Designing a minibinder against a Clostridioides difficile pentapeptide repeat protein

The target is a pentapeptide repeat-containing protein from Clostridioides difficile.

Target sequence: TGGEFVDCTFYGNDLADGGFTRTAFTECRFEFLGATDAEMRENDFKDCYFRGLDALRADFTGSQFEGCTLQTTVFINTNLENTMFFDCELYGATMTLANLKKAGFIKCNFRNSSATYANFT

Starting binder sequence: DNYVFIPFAASESGGEDFFDALLEVGSKTFDKIEKSDDKLDKDKLRKIAKEFYKEVGKELGMEDELDKYYENNKDNIDRFIDAYLARQ

Backbone model:
């Protein structure tokens, strides 16, 4: 909790039992990361690359993503309340049942994405 | 590619139709911003955000609800605008 990671790589199920809060990640890579039920609140992700992220039921409340590649990320039943996405690639992302209350997106590519049953209230 | 400008996604009514409207209007709004040669200041972005919600309301037949939503949530929308301007 708290801190900063620069140019780091995270693999596999590194977050399955926990997470990071109020942490800054710059130019980090998240490869095939299982983040089910992870606590990921109020983090800052800048220029990060996410490949194969599975965030089922994770909590990203208050987190920011700038210049990130989040293609085909799975945000099923994920809490994305009060998140901000700037200049992100969200091609093929799935936000089924996600909580998107107060979420904002600018210059984000949503091609082939979906938000079936997402909550915006 | 489908680049969007969605300056705060919250509503009393949710679901897939709302998300589709956000994407459609957000894409048109982003195109308007990209066509502008003028530097966008906070006042201009407030007007754009207000029009964004008006157009979402038209698309969904919920004009009064989305107009009220914009007015009731100006502080949150300003926070989004400030974050956007800080990244220009």

All structures and effects on binding here come from computation, not from measurement.

1. The binder is changed by D1N and F8E, and predicted binding falls below that of the starting design, which remains the reference. In that design, binder Asp1 hydrogen-bonds to target Asn109, and binder Phe8 lies against target Lys102. The variant cannot be placed reliably, so its contacts are unknown. A glutamate near a lysine looks attractive on paper, but it does not rescue this pair.

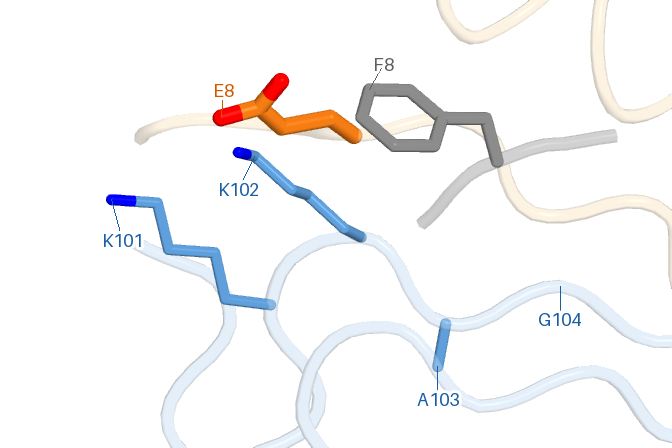
F8E overlaid on the reference pose near target Lys101 to Gly104, with the old side chain gray, the new one orange and target residues blue. Only one of the repeated predictions is pictured each time, with dashes for its possible hydrogen bonds; the text goes by what most predictions agree on, which may be fewer bonds.

2. Binding is evaluated for D1N, F8K and F18I, which together are predicted to hurt it. The binder gives up the rings that touch target Lys102 and Phe120, and no dependable model of the complex emerges. Charge repulsion at Lys102 and poorer coverage of Phe120 are plausible causes, though D1N is common to both losses so far.

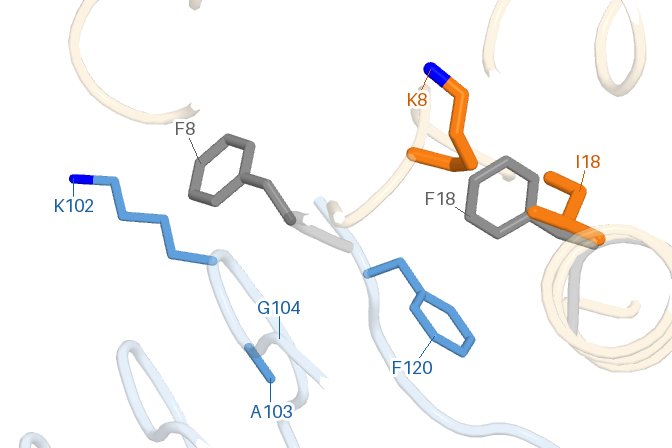
F8K and F18I overlaid on the reference pose, with target Lys102, Ala103, Gly104 and Phe120.

3. With N2L and V4D, the binder is expected to bind less tightly. Binder Val4 sits in a strand, pairing its backbone with target Lys107 and Cys108 while resting against target Phe110, whose backbone pairs with binder Asn2. The variant's placement is uncertain, but a charged aspartate beside that aromatic ring is a likely cost.

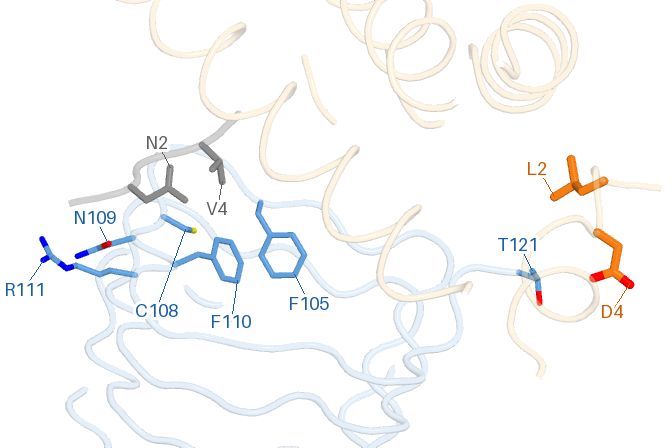
V4D and N2L overlaid on the reference pose, near target Phe105, Cys108, Asn109 and Phe110.

4. The computed verdict on S13A and F30W is improved binding, and this variant becomes the reference. Binder loop position 13 loses only a marginal contact with target Thr121. In the first helix, Trp30 lies against target Lys107 as Phe30 did. The larger, more electron-rich indole may suit the lysine better, although the two substitutions are not tested separately.

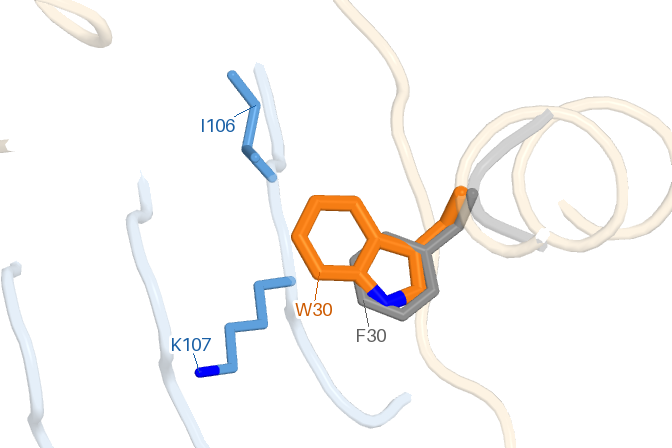
F30W beside target Ile106 and Lys107.

5. The E12N and G14T variant is assessed next, and its predicted binding is on par with the reference. Binder position 12 grazes target Thr121 before and after, while Thr14 picks up faint contacts with target Ala118 and Thr121. These loop positions seem peripheral, and neither substitution is kept.

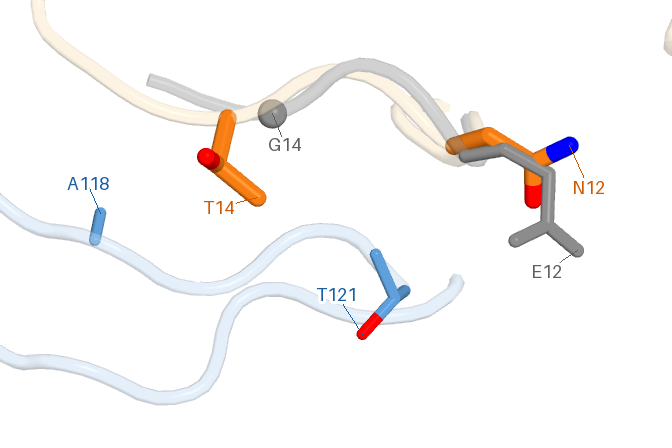
G14T and E12N near target Ala118 and Thr121.

6. The F18M, W30F and N73E variant is predicted to lose affinity. In the reference, binder Phe18 meets target Phe120, Trp30 meets target Lys107, and Asn73 has no lasting contact. Undoing the tryptophan is a reasonable suspect, but with three substitutions and no trustworthy pose, the cause stays open.

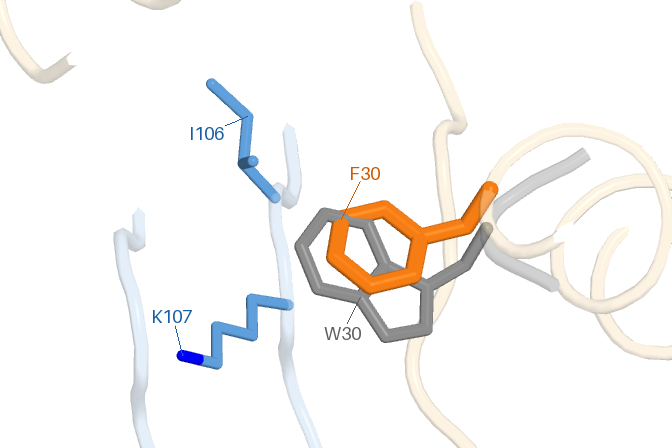
W30F beside target Ile106 and Lys107.

7. The binder is changed by N2M and V4T, with no net effect on predicted binding. Both positions keep their backbone hydrogen bonds. Binder Met2 adds packing against target Phe110, and Thr4 retains its contact with that ring while adding hydrogen bonds to the backbone of target Phe105 and Cys108. Binder Phe19 loses touch with target Phe110 and Ser114, perhaps offsetting the gains. The reference stands.

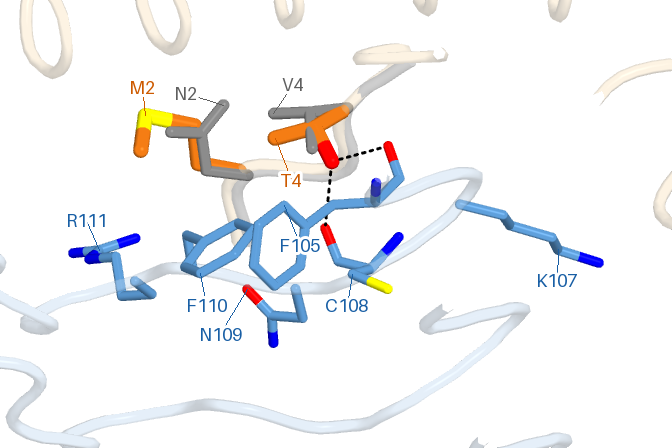
V4T and N2M with target Phe105 and Lys107 to Arg111.

8. Binding is evaluated for F19T and W30Y, which hurt it in the prediction. Binder Phe19, in the first helix, normally nestles among target Met95, Phe110, Ser114, Ala115 and Phe120. Threonine is probably too small and polar for this largely hydrophobic patch. However, the variant has no reliable pose, and it also lacks Trp30.

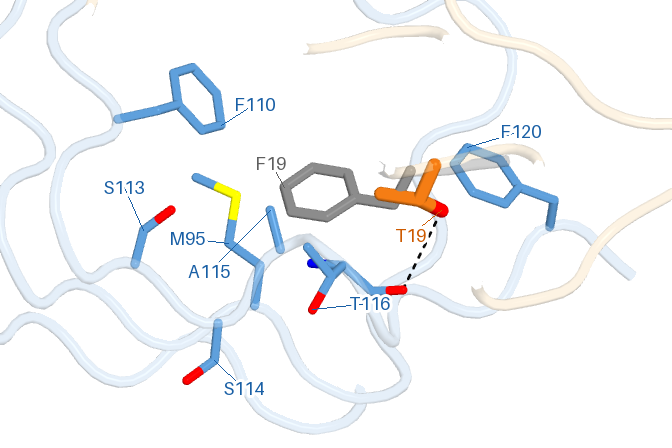
F19T among target Met95, Phe110, Ser114, Ala115 and Phe120.

9. With F5A, Y84W and R87K, the binder is expected to hold the target less tightly. Binder Phe5 and Tyr84 both cover target Ile106 in the reference, while Arg87 forms a salt bridge with target Glu66 and leans on target Phe86. The new contacts cannot be established. Lysine preserves the charge, but removing one ring and enlarging another could spoil the fit around Ile106.

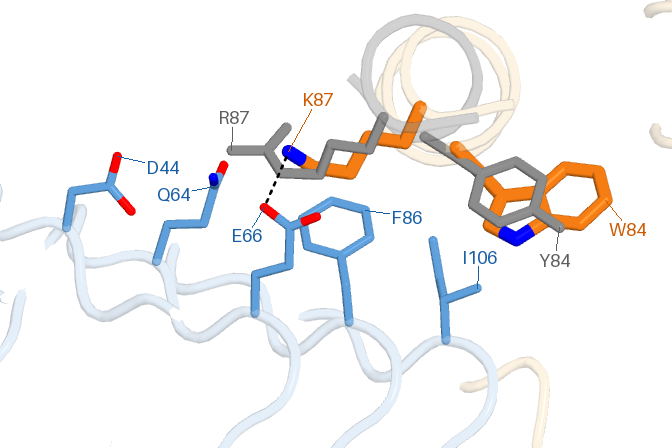
R87K and Y84W with target Asp44, Gln64, Glu66, Phe86 and Ile106.

10. The verdict on N2V, F80Q and R87N is unchanged predicted binding, so none is kept. In the third helix, binder Gln80 still touches target Met84 but trades packing on Gly104 and Ile106 for a hydrogen bond to the target's Lys102 backbone. Binder Asn87 touches target Glu66 without a salt bridge, and Val2 adds contact with target Arg111. The salt bridge appears dispensable, at least in this combination.

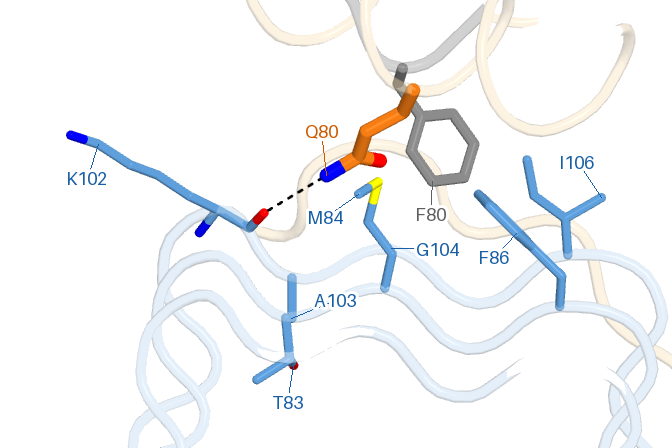
F80Q near target Met84, Lys102, Gly104 and Ile106.

11. The F8P, E16Q and F18M variant is assessed here, and its predicted binding is far stronger, making it the new reference. Binder Pro8 keeps the contact with target Lys102, Met18 keeps that with target Phe120, and Gln16 brushes target Ala115 to Tyr117, where glutamate grazed only Thr116. Binder Ala10, Phe19 and Phe80 gain contacts with target Lys101, Leu100 and Phe105, respectively, while binder Tyr3 and Ala9 lose some of theirs. Proline may stiffen the loop in a useful shape, as glutamate and lysine would not, but the credit belongs to all three substitutions together.

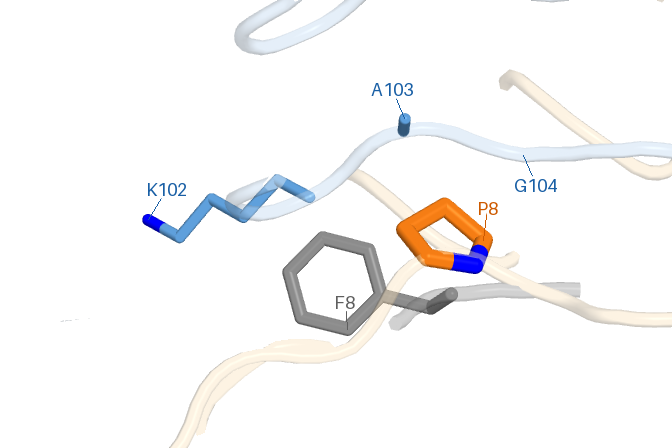
F8P beside target Lys102, Ala103 and Gly104.

12. The A9I, L23V and T29V variant is predicted to keep the affinity of the reference, and is not carried forward. Binder Ile9 reaches target Phe120 while holding its backbone bond to target Lys102. Binder Val23 touches target Phe110 as leucine did, and position 29 stays off the interface. The added packing brings no evident benefit here.

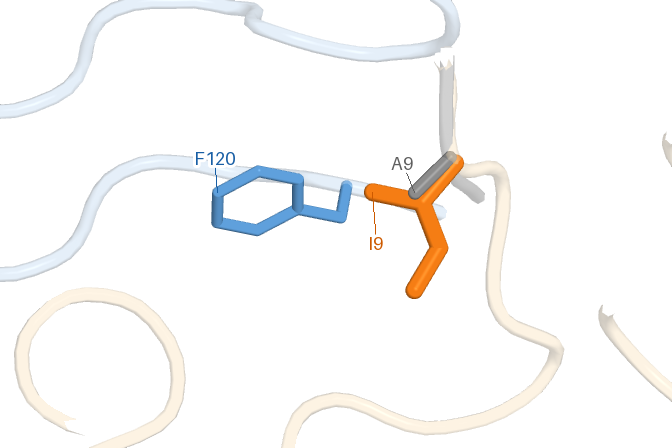
A9I beside target Phe120.

13. The binder is changed by G14T and W30F, and what follows is a large predicted impairment. Binder Phe30 still meets target Lys107, position 14 loses its faint contacts with target Phe120 and Thr121, and binder Phe19 leaves target Leu100. These small shifts hardly explain so large a drop. G14T was tolerated in trial 5, which points toward W30F, although glycine may matter more now that the loop contains Pro8.

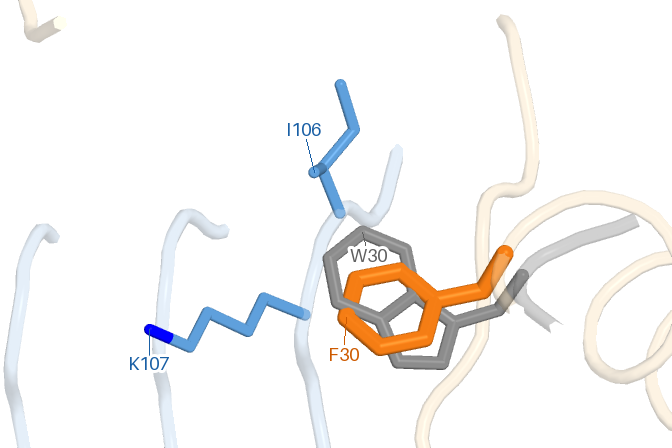
W30F with target Ile106 and Lys107.

14. Binding is evaluated for Y3D, Q16E and A86K, which are predicted to hurt it badly. Binder Tyr3 spans target Lys107, Cys108 and Asn109, whereas Asp3 reaches only Lys107, and binder Asp1 and Asn2 lose their hydrogen bonds to Asn109. Binder Glu16 gains a hydrogen bond to target Thr116, and Lys86 makes no stable contact. A loosened binder N-terminus is the likeliest explanation.

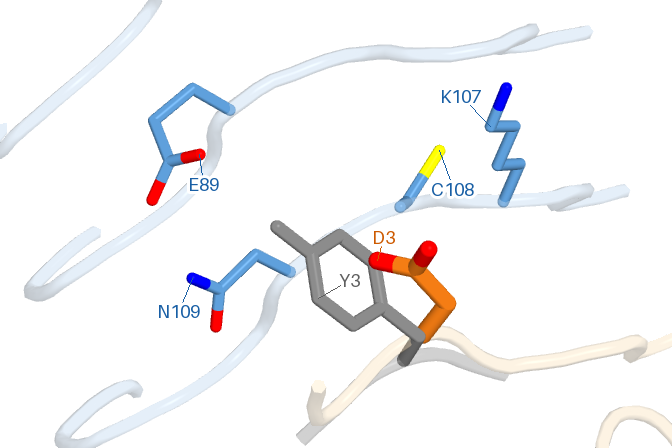
Y3D near target Glu89, Lys107, Cys108 and Asn109.

15. With W30F and A86K, the binder is expected to bind less tightly. Binder position 86 stays clear of the target and Phe30 retains contact with target Lys107, but binder Phe5 comes away from target Ile106. The smaller ring at position 30 is again the natural suspect, though an indirect effect of the added charge is possible.

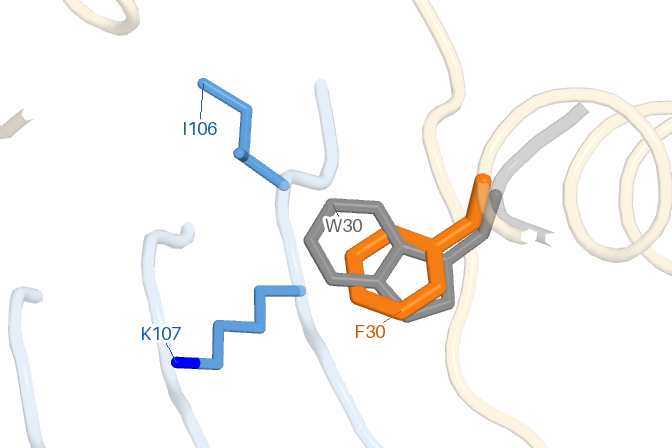
W30F next to target Ile106 and Lys107.

16. The computed verdict on A9I and Y70F is unchanged binding, and the reference stays. Binder position 70 has no persistent target contact with either ring. Binder Ile9 again reaches target Phe120, and Gln16 bonds to the backbone of target Ala115 and Thr116. Meanwhile binder Phe19 gains target Ser114 but loses Leu100 and Phe120, so the changes may cancel.

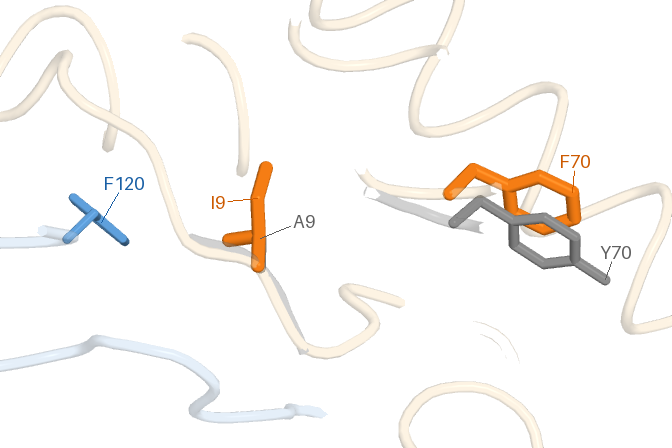
A9I and Y70F, with target Phe120.

17. The variant assessed here carries V4T, S11V and W30F, and its predicted binding is far weaker than the reference's. Binder Thr4 loses backbone pairing with target Cys108, and binder Asn2 loses its bonds to target Asn109 and Phe110. Binder Val11 adds a backbone bond to target Thr121, and Phe30 adds contact with target Ile106. Fraying of the strand pairing may be responsible, but V4T left it intact in trial 7, so threonine alone cannot take the blame.

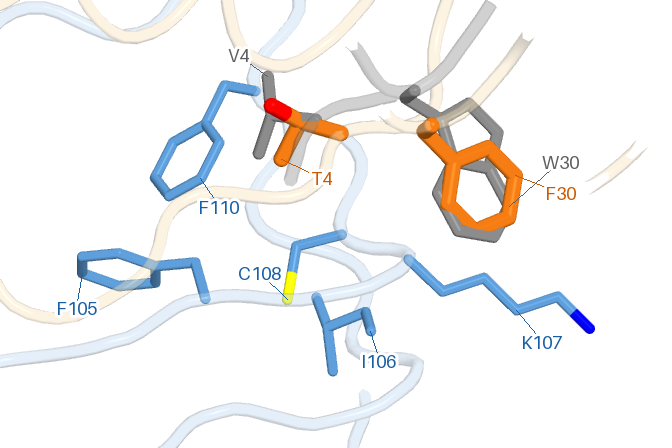
V4T and W30F with target Phe105 to Cys108 and Phe110.

18. The A9I and A10S variant is predicted to gain affinity, and becomes the reference. Binder Ile9 picks up target Phe120 as binder Phe19 loses it, and Ser10 lies against target Lys101 as alanine did. Hydrogen bonds appear from binder Tyr3 to target Glu89 and from binder Gln16 to the target's Thr116 backbone. Since A9I brought no gain in trials 12 and 16, serine or the pairing may be what matters, though the contacts do not show why.

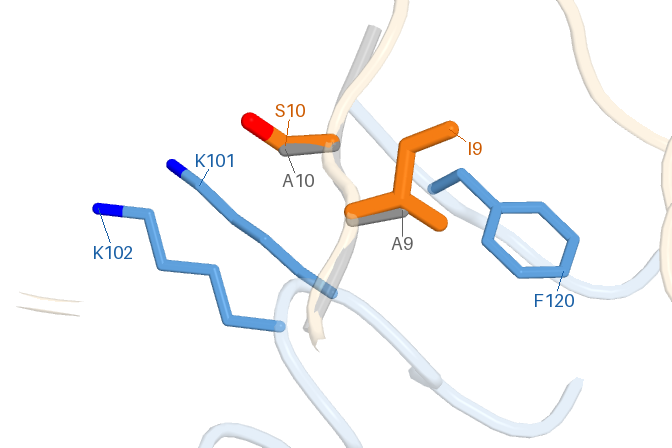
A9I and A10S near target Lys101, Lys102 and Phe120.

19. The binder is changed by S11V, L23V and W30F, and predicted binding is impaired. Binder Val11 keeps its backbone bond to target Phe120, and Phe30 stays on target Lys107. The shorter Val23 only grazes target Phe110, and binder Ile9 slips off Phe120. Thinner hydrophobic packing and the missing tryptophan may outweigh new loop contacts from binder Ser10 and Glu12.

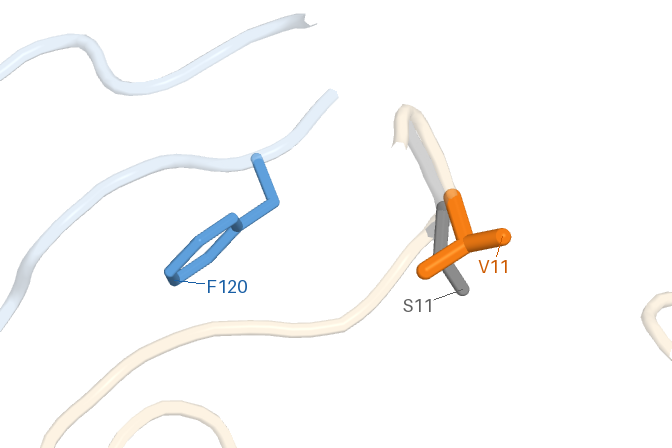
S11V beside target Phe120.

The best design is that of trial 18, which carries F8P, A9I, A10S, S13A, E16Q, F18M and F30W and is predicted to bind far better than the start.

Final binder sequence: DNYVFIPPISSEAGGQDMFDALLEVGSKTWDKIEKSDDKLDKDKLRKIAKEFYKEVGKELGMEDELDKYYENNKDNIDRFIDAYLARQ

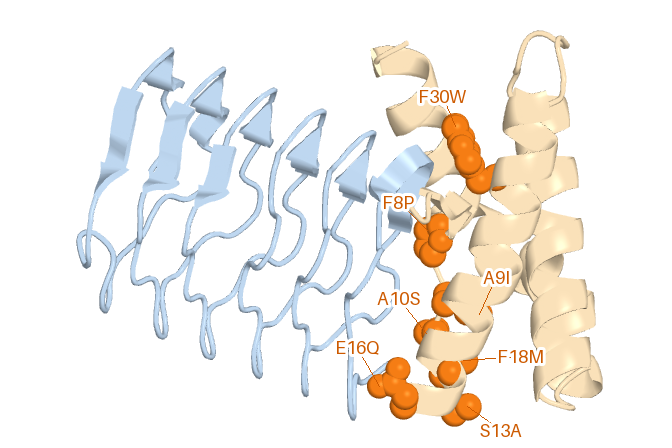
The final complex, with the target pale blue, the binder pale orange and side chains that differ from the start as orange spheres.

For this target, the predictions favor a binder whose residues 2 to 6 pair, backbone to backbone, along target Phe105 to Phe110. That segment is well served by tyrosine at position 3, valine at 4 and a ring at 5 to cover target Ile106. In the following loop, they favor Pro8 against target Lys102 and the combination of Ile9 and Ser10 against target Phe120 and Lys101.

The binder's first helix supplies hydrophobic side chains: Met18 and Leu22 for target Phe120, Phe19 for the patch around target Met95 and Phe110, and Leu23 for Phe110. Neutral, polar Gln16 bonds to target Thr116. Tryptophan at binder position 30, against target Lys107, is the most consistent preference, since every variant replacing it fares worse, although always alongside other substitutions. The third helix covers target Met84, Phe86 and Ile106, and can accept polar replacements at positions 80 and 87.

The predictions disfavor combinations that put aspartate at binder position 3 or 4, place a charge at 8, or shrink Phe5, Phe19 or Trp30. They also suggest that an extra hydrogen bond rarely makes up for disturbed strand pairing or lost hydrophobic packing.